# Substitutions in a minibinder against the Dokdonia SCP-like extracellular protein

The target was the SCP-like extracellular protein from Dokdonia.

Target sequence: MRILNVLLVLVVLTTSCKKKKKSNTTTSPPITSTSNRPSDSNREAAILRLVNDYRDSLGISTLRTTTLSQAQALDHTNYMVDKRLMSHDNFFKRSDYLKYKGATSVSENVGKGYLTAQGVVKGWLKSTKHKAAIESNATHTSIASIQDANGIWYDTQLFINF

Starting binder sequence: MEEVLIKIKKSLLGSDLEPEMILEDVADFFEDNGYRVLSKKLEVEGNTSIYRYLAEDKDGNRYRITIIVIEE

Predicted structure:
Amino acid sequence: MRILNVLLVLVVLTTSCKKKKKSNTTTSPPITSTSNRPSDSNREAAILRLVNDYRDSLGISTLRTTTLSQAQALDHTNYMVDKRLMSHDNFFKRSDYLKYKGATSVSENVGKGYLTAQGVVKGWLKSTKHKAAIESNATHTSIASIQDANGIWYDTQLFINF
Amino acid sequence: MEEVLIKIKKSLLGSDLEPEMILEDVADFFEDNGYRVLSKKLEVEGNTSIYRYLAEDKDGNRYRITIIVIEE
């Protein structure tokens, strides 16, 4: 019984997602998705803990959450689910908006198709660019994780230095 | 010991993860769901990836799980 439930998650059929037209400016809060799927706070907390454990192991300060970028992470994760695409689309708009709100630098990691928080963080640490974001001098972070109707996870982590 | 066999076409997976990352991610998934992974092994034969796990539940029951991912 319990083994079957675990294995059913692995057997996920993907279907095409709907596309949406969006309009954004670089000086306004970017809104790139018309969907409003809630994120998963347990997975987000697990990602934060794993990233902070890694940073702590290197002697780098741990990251604090911020509501300023939470909406941006959530919007982008909804966008990726809408498109069924892992991408940094519109990152310049998110970064520009956050810098307008006081950020000195902004970095972004995205993930698709990892079953676990450990998987996505391990996957990011194997990539030079994603690893650099985790090891950055950021002070704050926001994470949004959404599982689509087919059981596929999409993750966005924003790293912000104020 | 219970044996579980799953065959999946790679096109049905929602990602382009490397086989080694899948091996670890599935093991972590079992650990998150109350199983202890006693062994794991990846075998790649041409376009076929085979993932073998020996897992134990909290009652000590053991499961041998084989996942075969086939590229077409």

All structures and binding effects described here were computed from models of the complex, not measured.

## Y63E

The first mutant replaced Y63 in strand 4 of the starting binder, which served as the initial reference and had no reliably modelled position on the target. Y63E seemed not to matter for predicted binding. The mutant could not be placed with confidence either, and it was not kept.

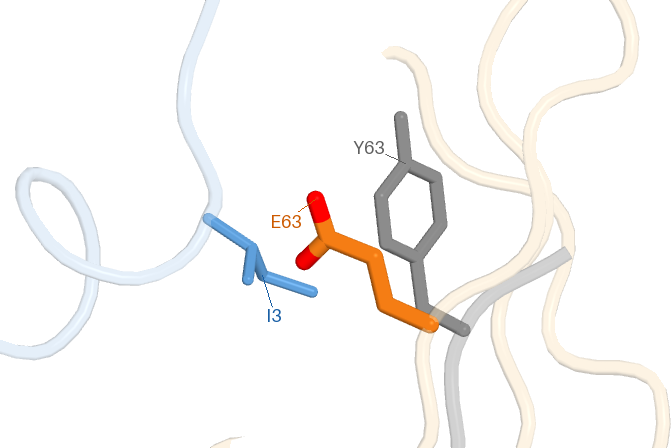
Binder substitution Y63E with target I3, showing the old side chain in gray, the new one in orange and the target residue in blue. Throughout, dashed lines are the polar contacts of just the one model drawn; the text goes by what most predictions agree on, which may be fewer bonds.

## D28E

Binder D28, in helix 1, had no assignable contacts and was lengthened to glutamate. The D28E mutant showed poorer predicted binding and was set aside. Its placement remained uncertain, so contacts could not explain the loss.

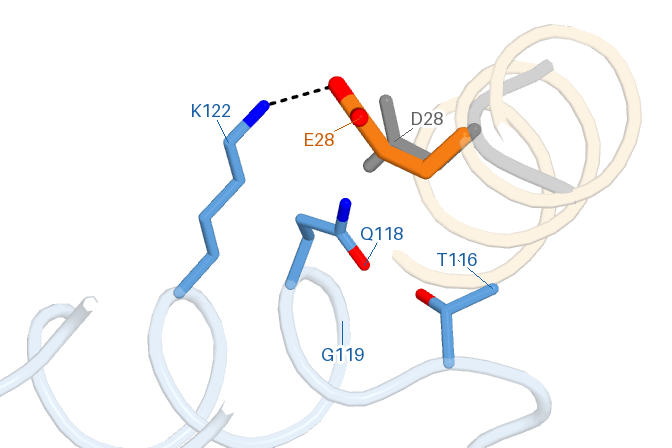
Binder substitution D28E with target T116, Q118, G119 and K122.

## D32Y

One helical turn further along, binder D32, also without a defined partner, became tyrosine. Evaluated against the target, D32Y gave a loss in predicted affinity. No dependable pose emerged to suggest why, and the reference was unchanged.

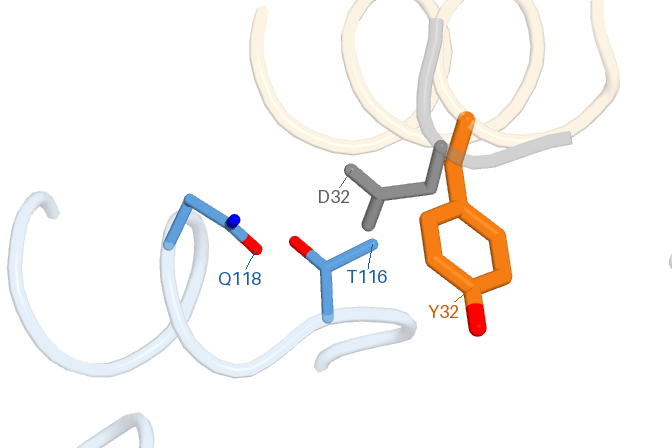
Binder substitution D32Y with target T116 and Q118.

## F29T

Threonine replaced the aromatic F29 in binder helix 1, whose contacts were likewise undefined. With F29T in place, the binder was predicted to bind worse. The model again gave no trustworthy interface to interpret, and F29 was retained.

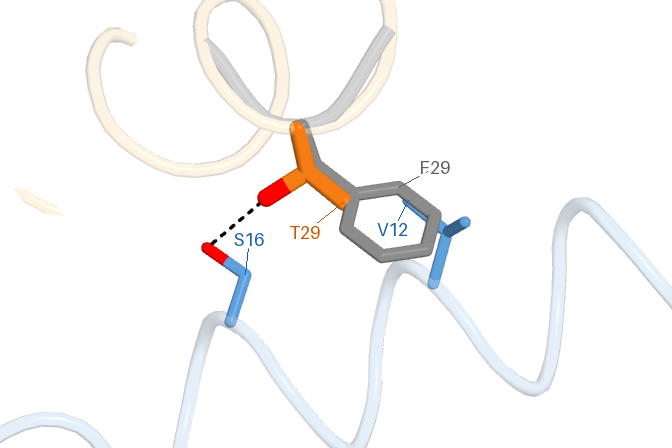
Binder substitution F29T with target V12 and S16, the earlier binder superposed on the mutant's pose.

## D32N

In the still unplaced starting binder, D32 was changed to its amide, asparagine. The prediction for D32N was a large gain in binding. The binder now adopted a confident pose, with N32 hydrogen-bonded to target Q118. Because tyrosine had also removed the charge without helping, the benefit probably depended on a compact, neutral side chain able to pair with the glutamine. This mutant became the reference.

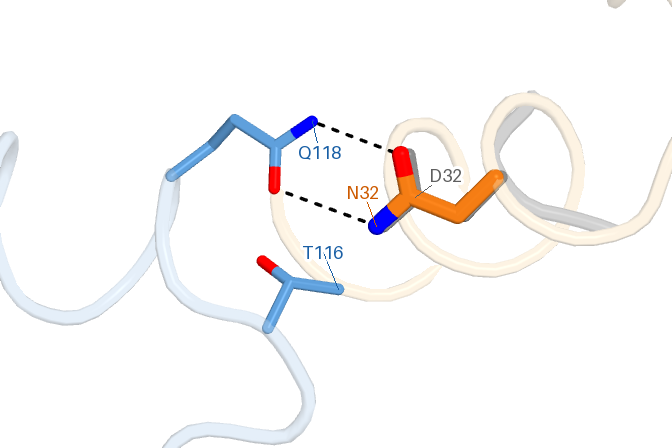
Binder substitution D32N with target T116 and Q118.

## D28G

Binder D28, which now lay against target T116 and Q118 and formed a salt bridge with K122, was reduced to glycine. D28G seemed to hurt predicted binding severely. G28 only grazed T116 and Q118, and the salt bridge was gone. The missing side chain probably accounted for the loss, perhaps along with glycine's tendency to destabilize helices. The substitution was dropped.

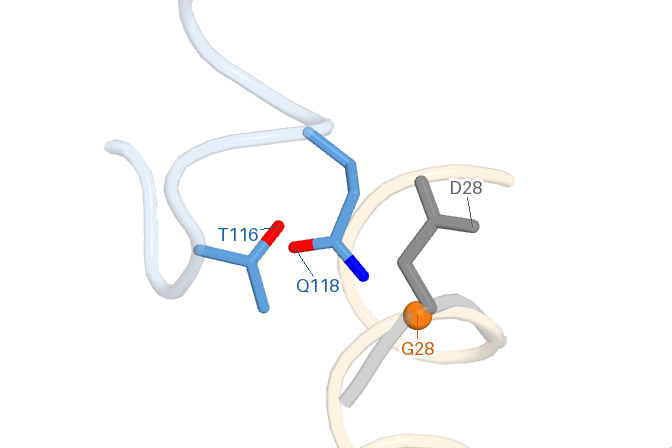
Binder substitution D28G with target T116 and Q118, the earlier binder superposed on the mutant's pose.

## M21I+D28Y

Two residues of binder helix 1 changed together: M21, which rested on target K122 and K126, and D28, which contacted T116, Q118 and K122. The M21I+D28Y mutant showed better predicted binding and became the reference.

I21 packed against target Y114, Y28 covered target T116, Q118, G119 and K122, and binder D25 gained contact with G119. A branched hydrocarbon suits a tyrosine ring, while a flat aromatic can cover the surface that a glycine leaves open. This packing may have outweighed the lost salt bridge, although neither substitution could be credited alone.

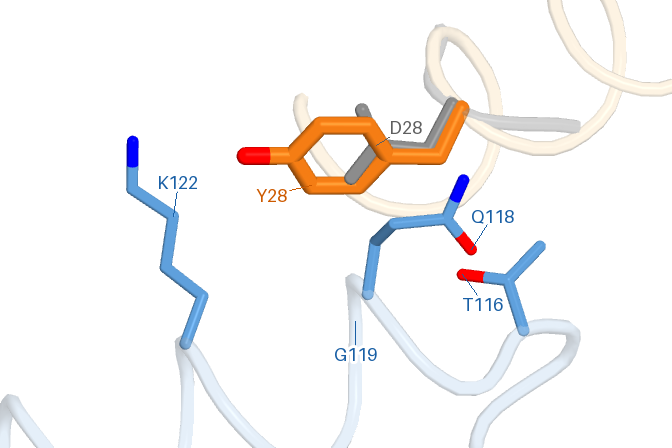
Binder substitution D28Y with target T116, Q118, G119 and K122, the earlier binder superposed on the mutant's pose.

## I21E+Y28D

Binder I21, in contact with target Y114, became glutamate, while Y28, lying over target T116, Q118, G119 and K122, reverted to aspartate. Modelled against the target, I21E+Y28D gave a large loss in affinity.

E21 hydrogen-bonded to Y114 and D28 recovered its salt bridge with K122, but neither binder residue 28 nor D25 still packed against G119. The polar bonds apparently did not make up for the lost packing, though the share of each substitution was unresolved. I21 and Y28 were retained.

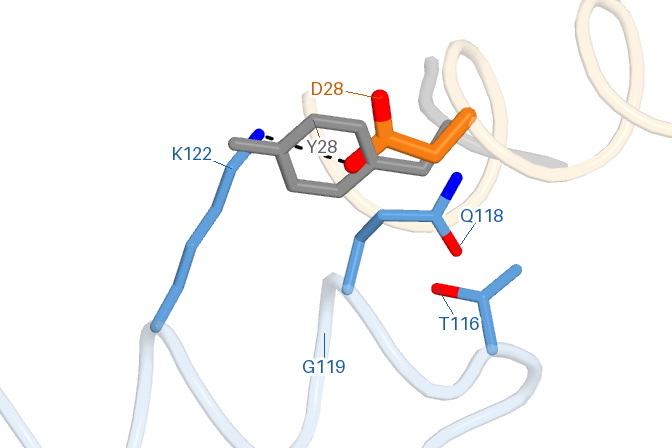
Binder substitution Y28D with target T116, Q118, G119 and K122.

## S15P

S15, a binder loop residue that touched target G113, was replaced by proline. With S15P in place, the binder was expected to bind better, and the mutant became the reference.

The pose shifted and P15 settled against target M86. Binder G14 gained a backbone-to-backbone hydrogen bond with target K112, binder L17 met G113, and binder E18 formed a salt bridge with target K126. Proline may have stiffened the loop in a useful shape while offering the methionine a nonpolar ring.

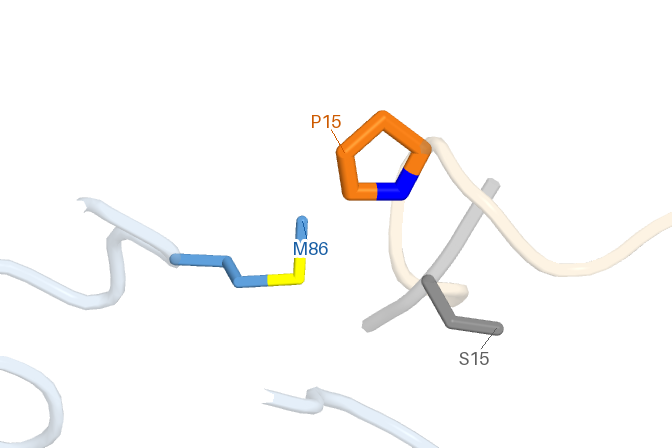
Binder substitution S15P with target M86, the earlier binder superposed on the mutant's pose.

## L12Y

In the same binder loop, L12, which only brushed target K112 and I152, became tyrosine. The computed result for L12Y was a gain in binding. The pose moved again, with Y12 packed against I152, binder S11 making a backbone hydrogen bond to K112, and binder D16 reaching target M86. The longer aromatic side chain probably bridged a gap that leucine could not, helping to seat the loop. This mutant became the reference.

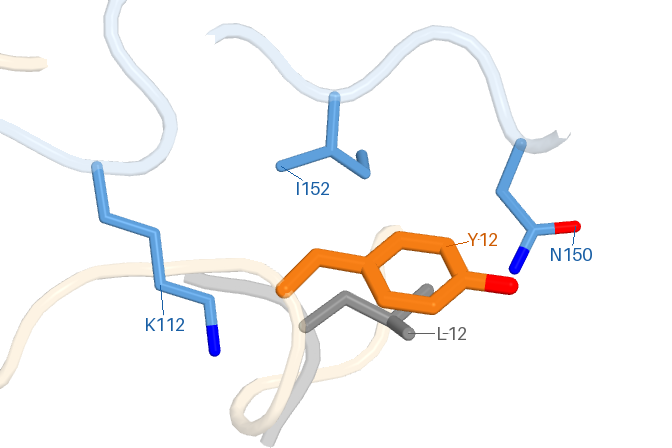
Binder substitution L12Y with target K112, N150 and I152.

## I21E

Binder I21, by now nestled among target Y114, K122, G123 and K126, was changed to glutamate on its own. I21E seemed to hurt predicted binding greatly and was rejected. The binder could no longer be placed reliably. Despite the two lysines, this site probably favored a nonpolar group, since a tyrosine ring and the hydrocarbon stems of lysines would compensate poorly for burying a carboxylate.

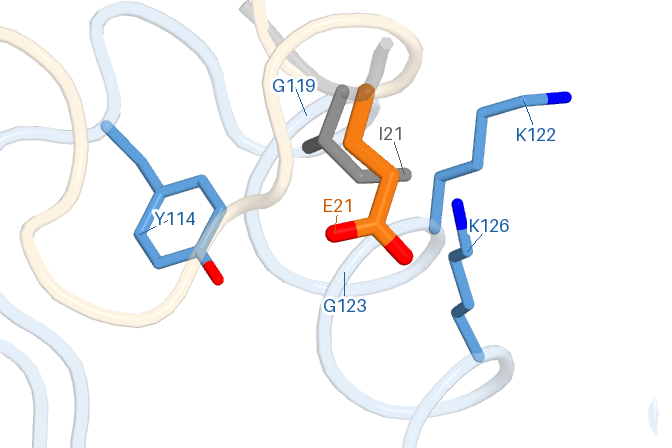
Binder substitution I21E with target Y114, G119, K122, G123 and K126, the mutant superposed on the earlier pose.

## E24D

E24 in binder helix 1, which leaned on target K122, was shortened to aspartate. The E24D mutant showed essentially unchanged predicted binding. D24 kept the contact and added a salt bridge to K122, and binder V26 met target L115, while binder D16 left target M86. These changes may have offset one another, and E24 was kept.

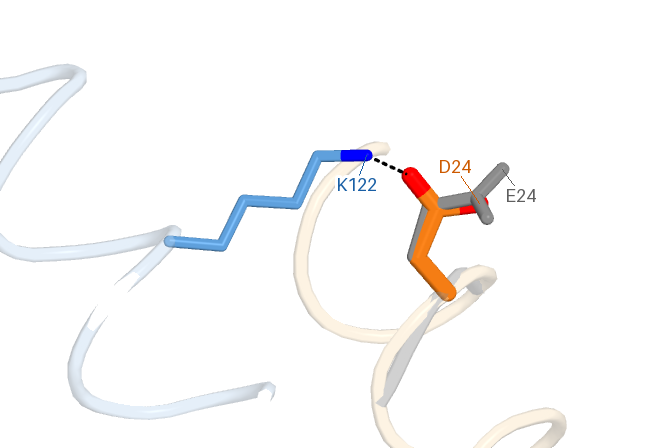
Binder substitution E24D with target K122, the earlier binder superposed on the mutant's pose.

## Y28W

Binder Y28, spanning target T116, Q118, G119 and K122, was enlarged to tryptophan. Assessed against the target, Y28W gave no clear change in predicted affinity. W28 covered the same residues, binder V26 gained contact with target L115, and binder E24 lost its contact with K122. Either ring system appeared sufficient for this patch, and the reference kept tyrosine.

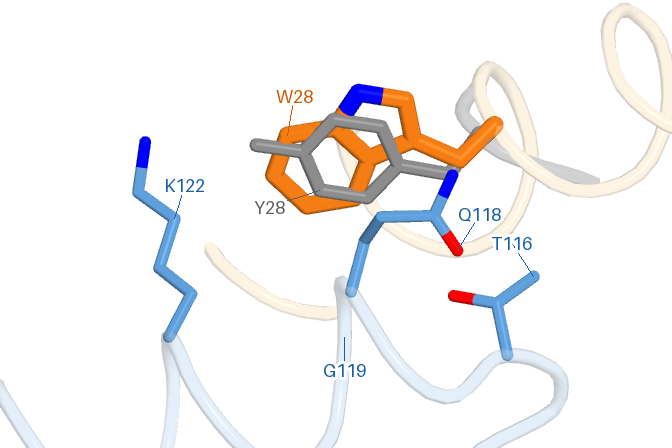
Binder substitution Y28W with target T116, Q118, G119 and K122.

## D16V+E18S

Two acidic residues of the binder loop were replaced: D16, which lay against target M86, and E18, which paired with target K126. With D16V+E18S in place, the binder was predicted to bind far worse.

V16 scarcely reached M86 and S18 had no consistent partner. The hydrogen bond from binder S11 to target K112 and the salt bridge from binder E20 to K126 also disappeared. Lost charge pairing and an altered loop shape were both plausible causes, but the substitutions were not tested separately. Neither was kept.

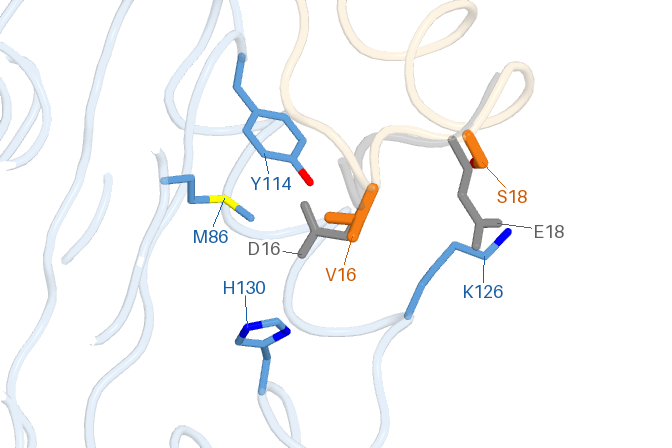
Binder substitutions D16V+E18S with target M86, Y114, K126 and H130.

## L17M

Methionine replaced binder loop residue L17, which sat on target G113 and Y114. The prediction for L17M was no appreciable change in binding. M17 touched the same residues, suggesting that either nonpolar chain fitted. Binder F29 gained contact with target L7, and binder E20 lost its salt bridge with target K126, with little net effect. The reference stayed as it was.

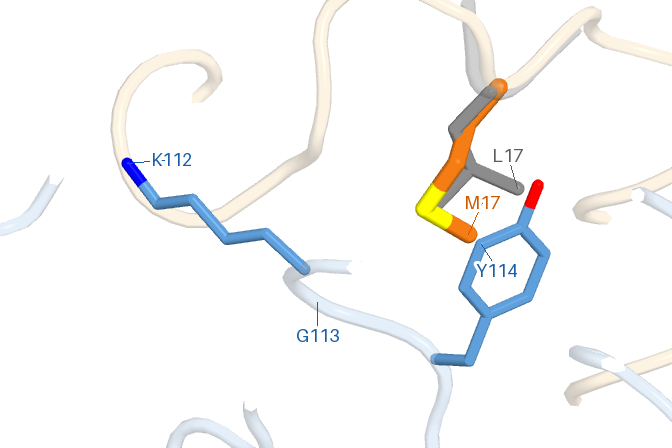
Binder substitution L17M with target K112, G113 and Y114, the earlier binder superposed on the mutant's pose.

## G14A

Binder loop residue G14, whose backbone hydrogen-bonded to that of target K112, became alanine. G14A seemed to hurt predicted binding. A14 preserved the bond and packed against target M86 and K112, but binder D16 lost M86 and binder L17 lost target G113. The added methyl may have crowded the loop or disfavored a conformation open to glycine, which was retained.

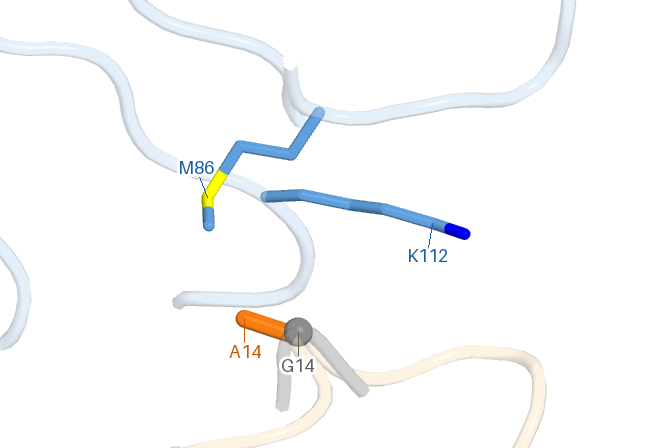
Binder substitution G14A with target M86 and K112, the earlier binder superposed on the mutant's pose.

## K10R

K10, a binder loop residue with no persistent target contact, became arginine. The K10R mutant showed about the same predicted binding and was not carried forward. R10 also found no partner, while binder L13 gained contact with target G113 and binder D16 lost target M86. Little effect was consistent with a charge-conserving exchange outside the interface.

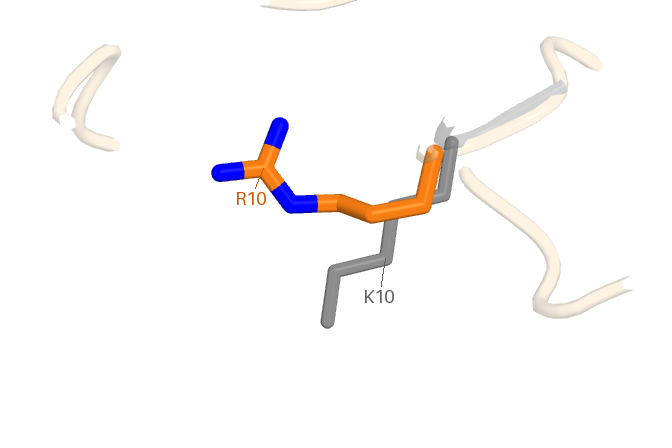
Binder substitution K10R, with no target residue near enough to be drawn.

## D25Q

Glutamine replaced D25 in binder helix 1. The aspartate had packed against target Y114, L115 and G119 and hydrogen-bonded to the backbone of L115 and T116, as well as to the T116 side chain. Modelled against the target, D25Q gave a large loss in affinity and was discarded. No reliable pose remained. The short carboxylate probably anchored the helix by accepting hydrogen bonds from this target loop, in a geometry that a longer, neutral amide could not reproduce.

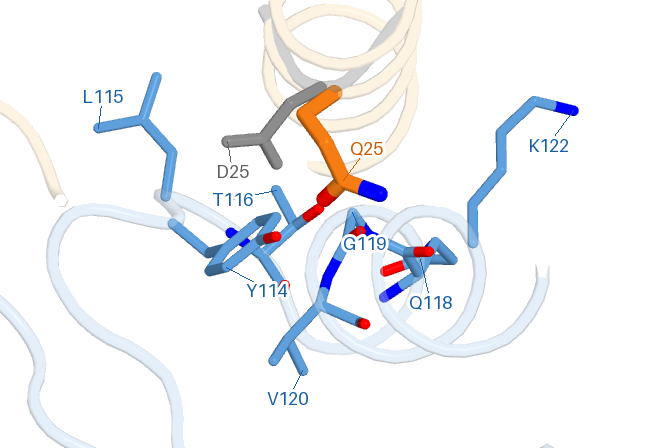
Binder substitution D25Q with target residues including Y114, L115, T116 and G119, the mutant superposed on the earlier pose.

## L12Y+S15P+M21I+D28Y+D32N

The best design carried these five substitutions. It had a confidently modelled interface and was predicted to bind far better than the starting binder.

Final binder sequence: MEEVLIKIKKSYLGPDLEPEIILEDVAYFFENNGYRVLSKKLEVEGNTSIYRYLAEDKDGNRYRITIIVIEE

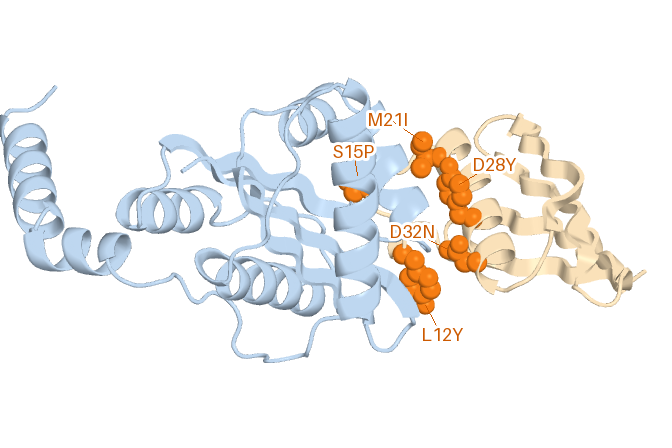
The final complex, with the target in pale blue, the binder in pale orange and the side chains that differ from the start as orange spheres.

## What the predictions favored

The predictions favored a binder helix laid along the target surface from Y114 to K126. On the binder, this called for a nonpolar residue at 21, aspartate at 25 to engage the backbone of target L115 and T116, and asparagine at 32 to pair with target Q118. Alongside I21, either tyrosine or tryptophan served at binder position 28, while F29 lay against target L115 and T116. Either acidic residue suited binder position 24, beside target K122.

In the binder loop, the models favored tyrosine at 12 against target I152, glycine at 14 beside the target K112 backbone, proline at 15 against target M86, and leucine or methionine at 17 over target G113 and Y114. They also favored keeping the binder's D16 and E18, the latter joining E20 in pairing with target K126.

The binder changes to avoid, according to the predictions, were glutamate at 21, glutamine at 25, glycine at 28, alanine at 14 and the combination D16V+E18S. D28E, F29T and D32Y were also disfavored, although they were tested only before the binder had a defined pose.